# Shaping a nanobody against a DUF3052 protein

Our target is a DUF3052 domain-containing protein from Kutzneria sp.

Target sequence: MEPSGRRKLCSDTKVFAGADVVLAFYRRHADLSDDVTTLVSGLAVTSSLWVCWPRRAGGHRSDITDNLLRELLLPTGLVDVKVAALSQDWSGLKFMWRKELRHLRV

Starting nanobody, numbered sequentially along the chain: QVQLQESGGGLVQAGGSLRLSCAASGNIDNVYLMGWYRQAPGKERELVAGIVGGSIPLYADSVKGRFTISRDNAKNTVYLQMNSLKPEDTAVYYCAVHSLDKPRGWETLVYWGQGTQVTVSS

Predicted structure:
Amino acid sequence: MEPSGRRKLCSDTKVFAGADVVLAFYRRHADLSDDVTTLVSGLAVTSSLWVCWPRRAGGHRSDITDNLLRELLLPTGLVDVKVAALSQDWSGLKFMWRKELRHLRV
Amino acid sequence: QVQLQESGGGLVQAGGSLRLSCAASGNIDNVYLMGWYRQAPGKERELVAGIVGGSIPLYADSVKGRFTISRDNAKNTVYLQMNSLKPEDTAVYYCAVHSLDKPRGWETLVYWGQGTQVTVSS
């Protein structure tokens, strides 16, 4: 559950960036698609990106799936490395830069 | 299938410049990397520069600040501008395209150019 009062990017999206991890929460496919380039270009080569969407087992509905995440993010040079339920309400898929790209710098 | 046409190698004195080009044709819809590897005699092939996601340039530390990769989207062509060349840059340079094979579980396929020799004399 997102904390109340926190600013959202488009509508219900939220991005939290730490030193080694970026957490990005999306409810709608369109909002995620709009943000892909920003998420990827801002991701340090040593960092991971969790893209999170409403968990169906928690009673939520969403047009986001793990396959959609792969469709959007694998063409950018990221690769999915882990799936998890991050909470009762959120599923997440962890992305990292592909191994062959981690020795490169922007 | 992806076909790659490279050009631009040659012999140059240290401190000089060369520009490599690589035109890609065929099925490039699922390409995540277009870039350049190099291989010096007795060494492993190394990725030195690439454009990921169609727009983000990445560089190896050994060439950053001296090499610039760019892409002409209309021609599906990538260029590697190599400035301040050093004898250590002597290698065969290979254009490469990394693509995804969605029907086979998102497998990576790598396509290679035939290579172009770059020789930097001291």
């Amino acid at each position: 559950m997102e904390p109340s009062g926190r600013r959202k990017l488009c509508s219900d999206t939220k991005v939290f960036a730490g030193a080694d991890v970026v957490l990005a929460f999306y409810r709608r496919h369109a909002d995620l698609s709009d943000d892909v380039t920003t998420l990827v270009s801002g991701l340090a080569v040593t960092s991971s990106l969790w893209v999170c969407w409403p968990r169906r087992a928690g009673g939520h509905r969403s047009d986001i799936t793990d396959n959609l995440l792969r469709e959007l993010l694998l063409p950018t040079g990221l690769v999915d490395v882990k799936v998890a339920a991050l909470s009762q309400d959120w599923s997440g898929l962890k992305f990292m830069w592909r191994k062959e790209l981690r020795h490169l710098r922007v | 299938q992806v076909q790659l046409q490279e050009s631009g190698g040659g012999l140059v004195q240290a401190g000089g410049s060369l520009r490599l080009s690589c035109a890609a044709s065929g099925n490039i819809d699922n390409v995540y990397l277009m870039g350049w590897y190099r291989q010096a005699p007795g060494k492993e092939r190394e990725l030195v520069a690439g454009i990921v996601g169609g727009s983000i340039p990445l560089y190896a530390d050994s060439v950053k600040g001296r090499f610039t990769i760019s892409r002409d989207n209309a021609k599906n062509t990538v260029y590697l501008q190599m400035n301040s060349l050093k004898p250590e840059d002597t290698a065969v340079y290979y254009c490469a395209v990394h693509s995804l094979d969605k029907p086979r579980g998102w497998e990576t396929l790598v396509y290679w150019g035939q290579g172009t020799q770059v020789t930097v004399s001291s």

Every structure and verdict on binding here comes from computation, and none has been checked by experiment.

## 1. L100I

Let's begin in the nanobody's CDR3 with L100I, a swap that is predicted to be damaging. Leucine rests against the target's L74 and P75, while isoleucine reaches only L74. Both are equally greasy, so the likely issue is shape: isoleucine branches closer to the backbone. The starting design remains the running best.

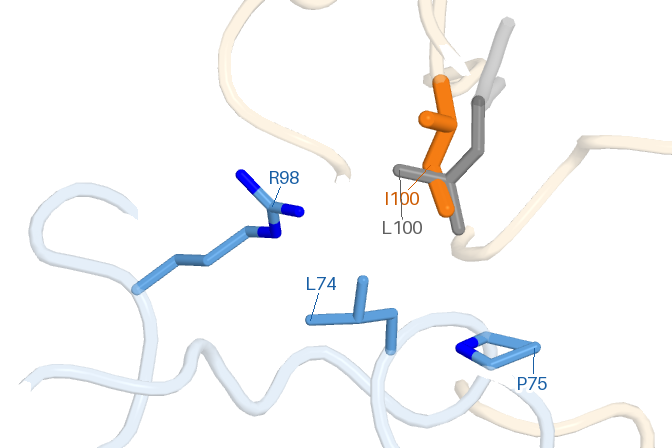
L100I beside target L74, P75 and R98, with the old side chain in gray, the new one in orange and target residues in blue. In every panel, a dashed line is a polar contact in that particular model; the description keeps to bonds found in a majority of the models.

## 2. L33F

Over in CDR1, L33F is computed to be unfavorable, and we drop it. Either side chain meets target L101, which binder L47 now touches too, but the salt bridge from binder K102 to target E71 disappears. Perhaps fitting the larger ring shifts the nanobody.

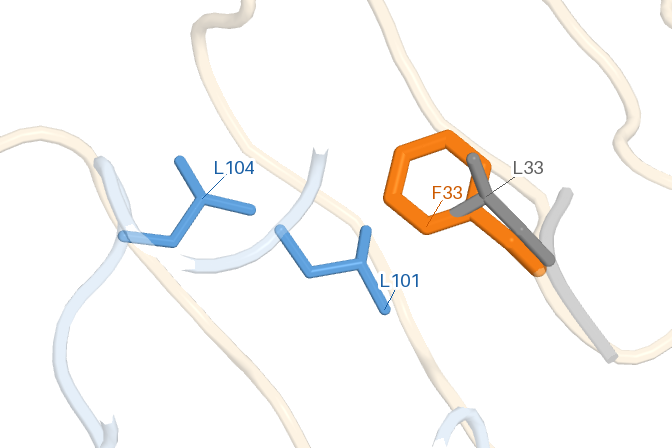
L33F with target L101 and L104.

## 3. Y32T and L100M

Now take Y32T in CDR1 together with L100M in CDR3. This mutant is expected to be a far weaker binder. In the running best, Y32 lies against target P75, G77 and R98 and hydrogen-bonds to E100, while L100 covers target L74 and P75. The mutant cannot be placed reliably on the target, and it doesn't tell us which swap is responsible.

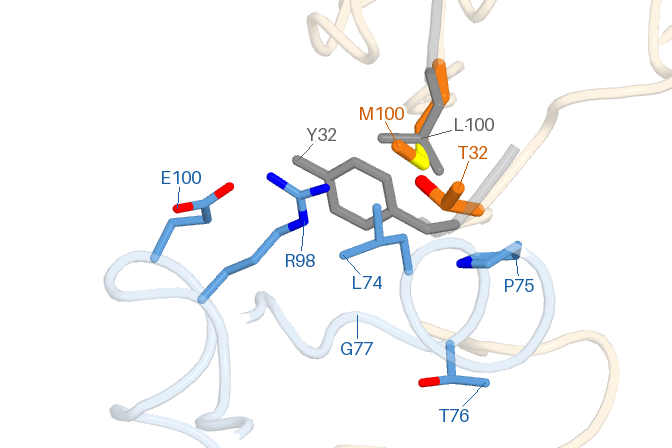
Y32T and L100M among target L74, P75, G77, R98 and E100.

## 4. S55F and P103S

Another pair, S55F in CDR2 with P103S in CDR3, is predicted to be beneficial. S55 has no lasting contact, whereas phenylalanine extends to target T37. Position 103 stays clear of the target either way. The ring is the tempting explanation, but the swaps arrive together and share the credit. Both enter the running best.

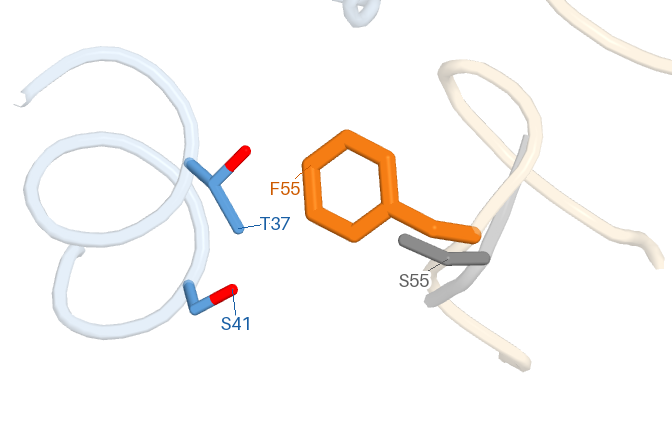
S55F near target T37 and S41.

## 5. L33I and V52K

What about L33I in CDR1 plus V52K in CDR2? The combination is predicted to be severely deleterious. Both original residues touch target L101, and V52 also meets target W97. Burying a charge there is plausibly costly, but we have no trustworthy model of the mutant complex and cannot separate the swaps.

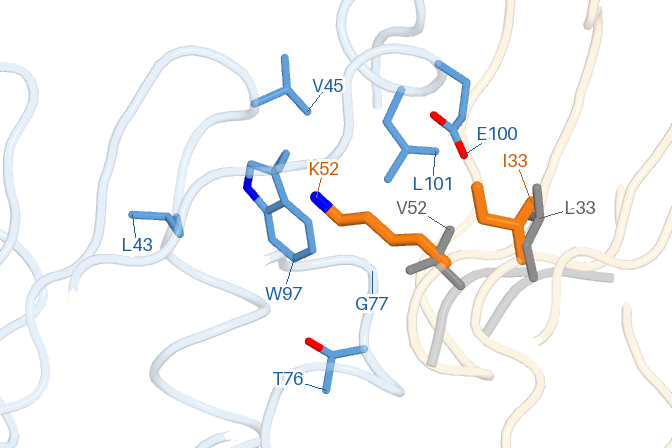
L33I and V52K with target residues including V45, W97, E100 and L101.

## 6. Y32I

Back in CDR1, Y32I alone is computed to be highly unfavorable, again with no dependable bound arrangement. Isoleucine has neither a flat ring to lay against target P75, G77 and R98 nor a hydroxyl for E100. That suggests losing tyrosine could also account for mutant 3.

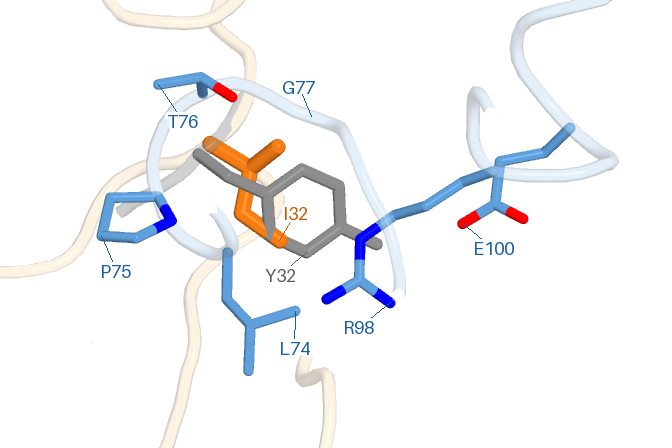
Y32I surrounded by target residues including P75, G77, R98 and E100.

## 7. T108P

Next is T108P in CDR3, which is predicted to be tolerated. Threonine's hydrogen bond to target R98 gives way to a glancing touch, and binder L100 slips off target P75. Apparently neither contact is essential here. With nothing gained, we keep threonine.

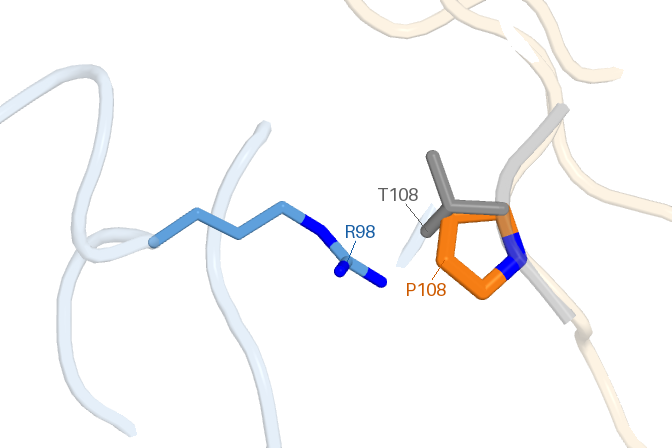
T108P next to target R98.

## 8. F55Y

Adding a hydroxyl in CDR2, through F55Y, is predicted to be neutral. Both rings lean on target T37, so the aromatic surface seems to do the work. Phenylalanine stays.

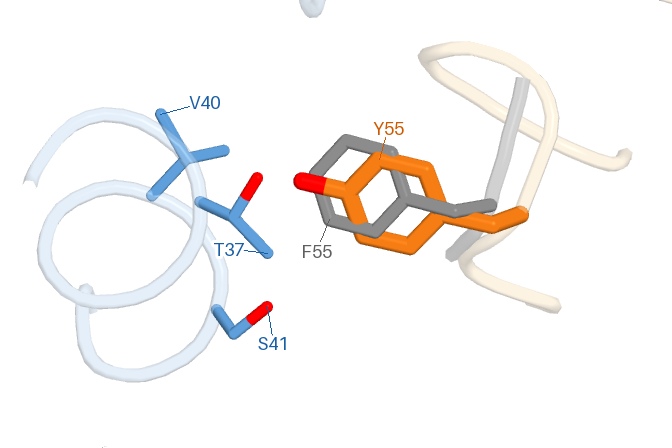
F55Y alongside target T37, V40 and S41.

## 9. Y59F

Removing a hydroxyl further along CDR2, with Y59F, is expected to leave binding unchanged. This residue hydrogen-bonds to target R105 main chain to main chain, which phenylalanine does equally well. The running best retains tyrosine.

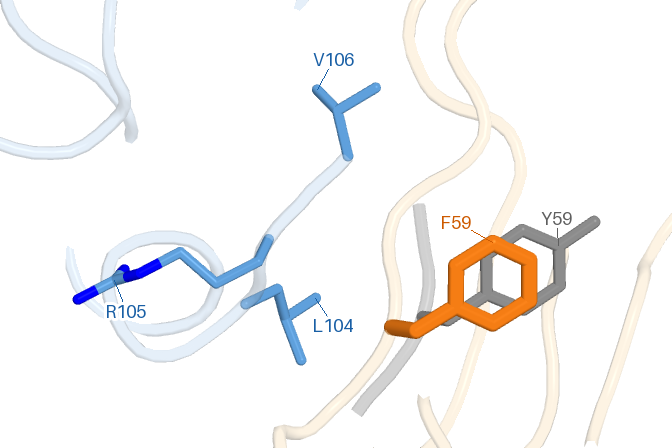
Y59F beside target L104, R105 and V106.

## 10. W106Y

In CDR3, W106Y trades one aromatic for another and is predicted to be very damaging. Tryptophan spreads across R70, E71 and L74 on a target helix, and tyrosine holds only L74. Remember that long charged side chains offer carbon surface too; covering it here probably takes the broader indole. We keep tryptophan.

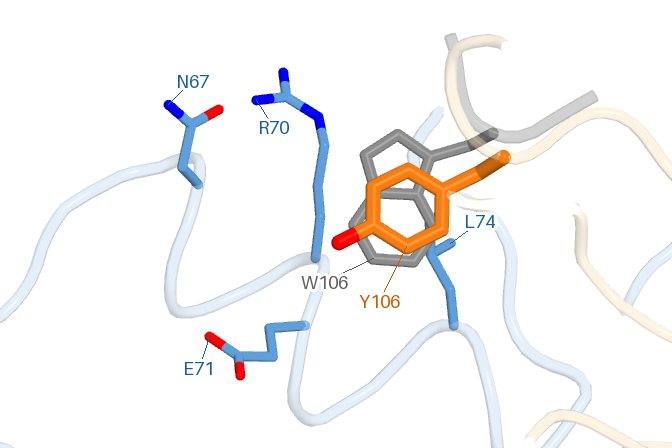
W106Y facing target N67, R70, E71 and L74.

## 11. I56L

Moving a methyl group in CDR2, with I56L, is predicted to be advantageous. In the running best, isoleucine touches target V40 and W97. Leucine keeps W97 and meets target S41 and V106 in place of V40, so its more distant branch may fit better. Elsewhere, binder L47 gains a backbone hydrogen bond to target H103, and binder L100 leaves target P75. We carry L56 forward.

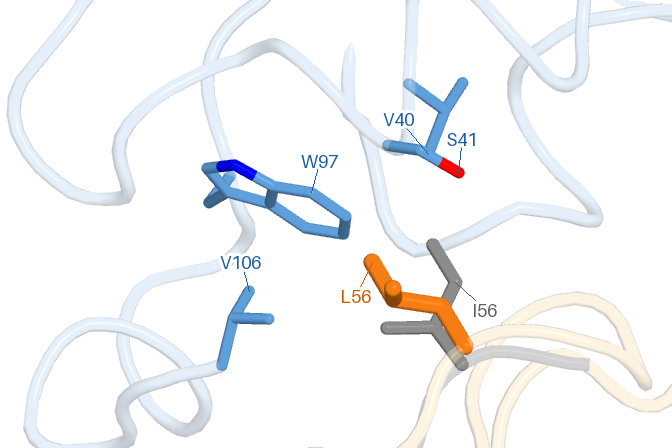
I56L amid target V40, S41, W97 and V106.

## 12. L56I and L58F

Suppose we reverse that swap with L56I and add L58F, also in CDR2. The result is expected to be a weaker binder, so neither is kept. Phenylalanine adds target V45, W97 and L101 to leucine's L104 and V106, while isoleucine exchanges target S41 for V40. Binder D61 and K64 reach target R105, but L47 loses its bond to target H103, and F55 loses a contact with target V40. Notice that broader contact need not help. The reversal alone might explain the decline.

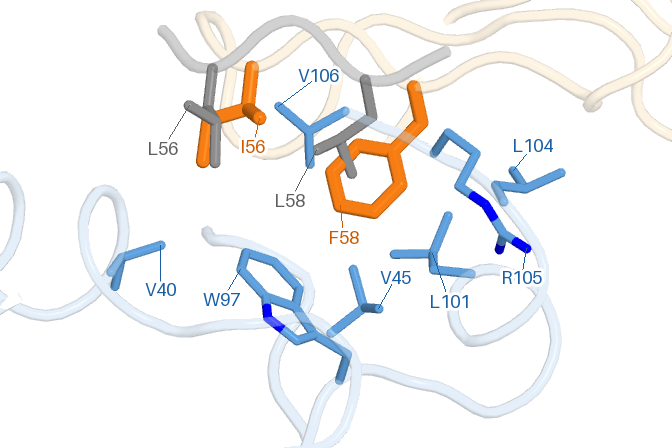
L56I and L58F with target residues including V40, V45, W97, L101 and V106.

## 13. S99K

A new charge in CDR3, S99K, is predicted to be neutral and is not adopted. Neither residue steadily engages the target, which is probably why. Binder T108 picks up a hydrogen bond to target R98, while binder L47 gives up its bond to target H103.

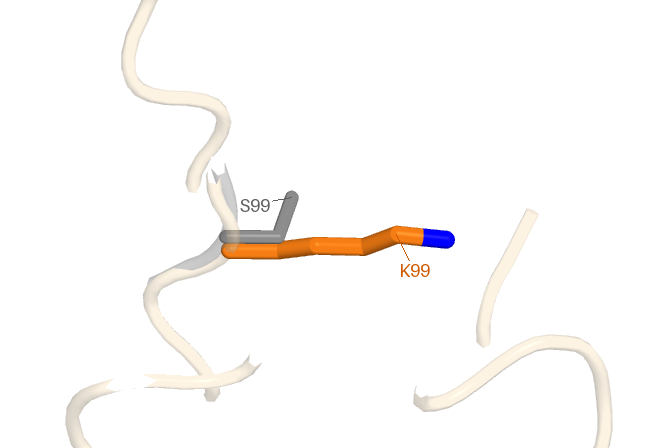
S99K, with no target residue near enough to draw.

## 14. N30T and G53Q

Pairing N30T in CDR1 with G53Q in CDR2 is computed to be strongly unfavorable. Position 30 has no stable contact before or after. Glycine grazes target P75 and T76, and glutamine presses on T76. Binder L100 and T108 regain target P75 and R98, but V52 loses target L101 and F55 loses target V40. We might suspect a displaced CDR2, though N30T is not excluded.

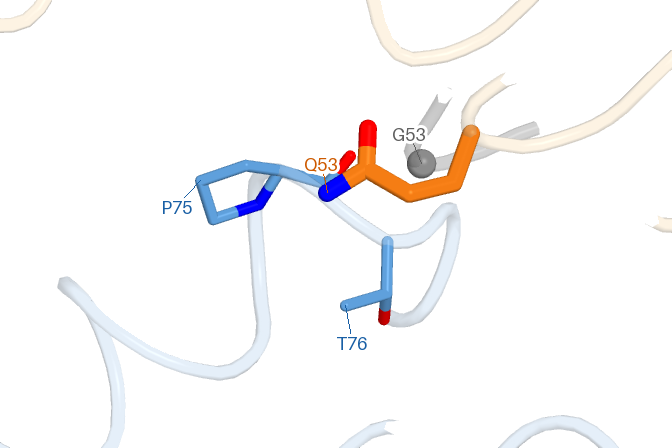
G53Q near target P75 and T76.

## 15. F55I

Staying in CDR2, F55I is predicted to be deleterious. The ring covers target T37 and V40, whereas isoleucine only brushes T37. Binder Y32, V52 and L56 also shed contacts, although binder H98 gains a hydrogen bond to target E100. Since tyrosine is tolerated here, an aromatic's reach seems to matter, and F55 remains.

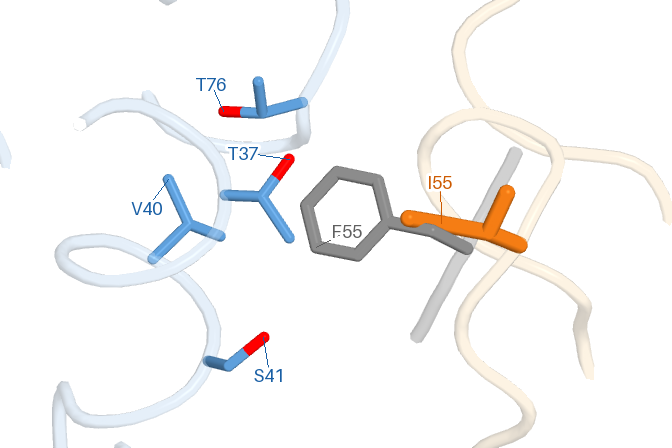
F55I with target T37, V40, S41 and T76.

## 16. L58M

Now consider L58M in CDR2, which is computed to be favorable. Methionine preserves leucine's contacts with target L104 and V106 and adds R105, and binder T108 recovers its hydrogen bond to target R98. A flexible, unbranched chain may follow the target's tail more closely. This becomes the running best.

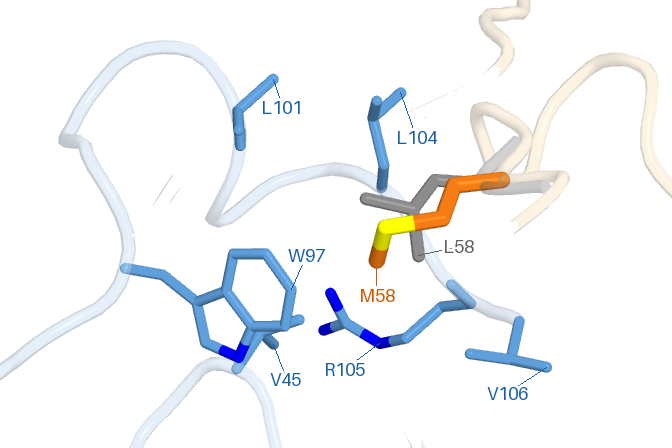
L58M among target residues including L104, R105 and V106.

## 17. G53T

On its own, the CDR2 swap G53T is expected to give a much weaker binder. Glycine's light touch on target P75 and T76 is gone, threonine finds no steady partner, and binder L56 comes away from target S41 and W97. As mutant 14 also suggests, the loop may need glycine's small size or backbone freedom, so glycine stays.

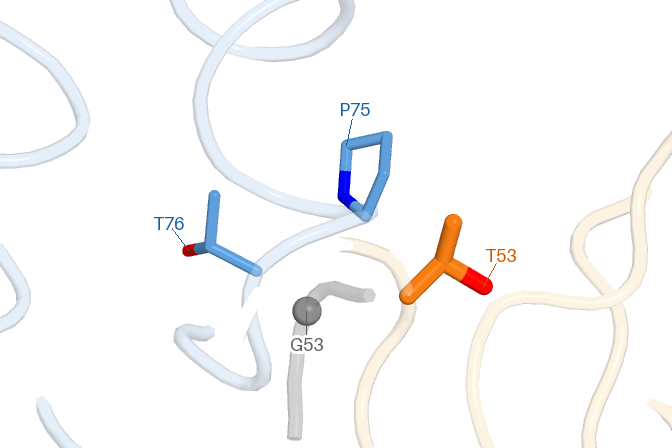
G53T beside target P75 and T76.

## 18. Y59S

Taking a whole ring out of CDR2 with Y59S is predicted to be tolerated. The main-chain bond to target R105 survives, as it does with phenylalanine, and binder K64 now touches R105 as well. The side chain appears to matter little, and the running best is unchanged.

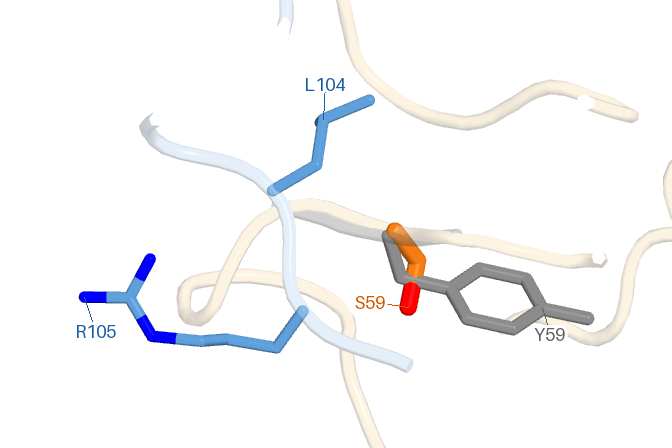
Y59S next to target L104 and R105.

## 19. L33V

Shortening a CDR1 side chain through L33V is predicted to be neutral. Valine still reaches target L101, though binder T108 loses its bond to target R98. This position seems to accept a smaller hydrophobe more readily than a bulky ring. We stay with leucine.

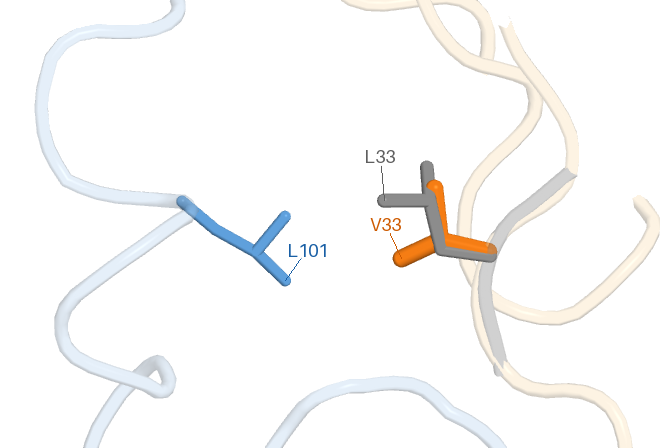
L33V against target L101.

## What this target wants

The overall best is mutant 16, carrying S55F, I56L, L58M and P103S. Its interface is modelled with confidence, and it is expected to be a far stronger binder than the starting nanobody.

Final sequence: QVQLQESGGGLVQAGGSLRLSCAASGNIDNVYLMGWYRQAPGKERELVAGIVGGFLPMYADSVKGRFTISRDNAKNTVYLQMNSLKPEDTAVYYCAVHSLDKSRGWETLVYWGQGTQVTVSS

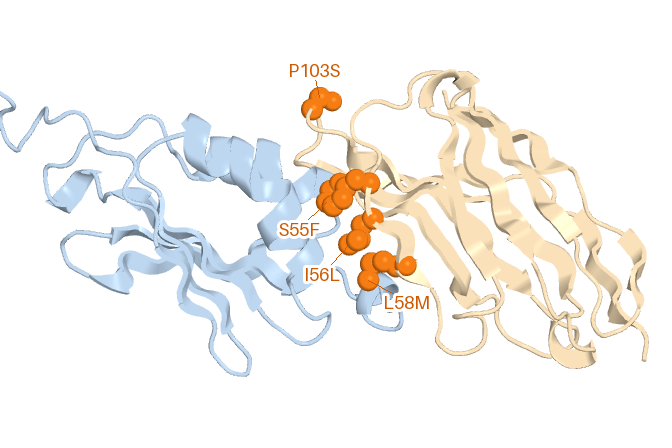
The final complex, with the target in pale blue, the binder in pale orange and side chains that differ from the start as orange spheres.

So what should you take away? The predictions favor tyrosine at binder position 32, lying on target P75, G77 and R98 and bonding to E100. They favor tryptophan at 106, spanning target R70, E71 and L74, with leucine over isoleucine at 100. Binder K102 forms a salt bridge to the same helix, although no swap tests it directly.

In CDR2, they favor carefully shaped hydrophobes: an aromatic at 55 for target T37 and V40, leucine at 56 for target S41, W97 and V106, and methionine at 58 along target L104 to V106. Modest aliphatic residues at binder positions 33 and 52 appear to suit target L101. Position 59 contributes through its backbone and, like 99 and 108, leaves some freedom.

The predictions argue against shrinking the aromatics at 32 and 106, removing the ring at 55, putting a ring at 33 or giving G53 a side chain. More tentatively, they also argue against a charge at 52.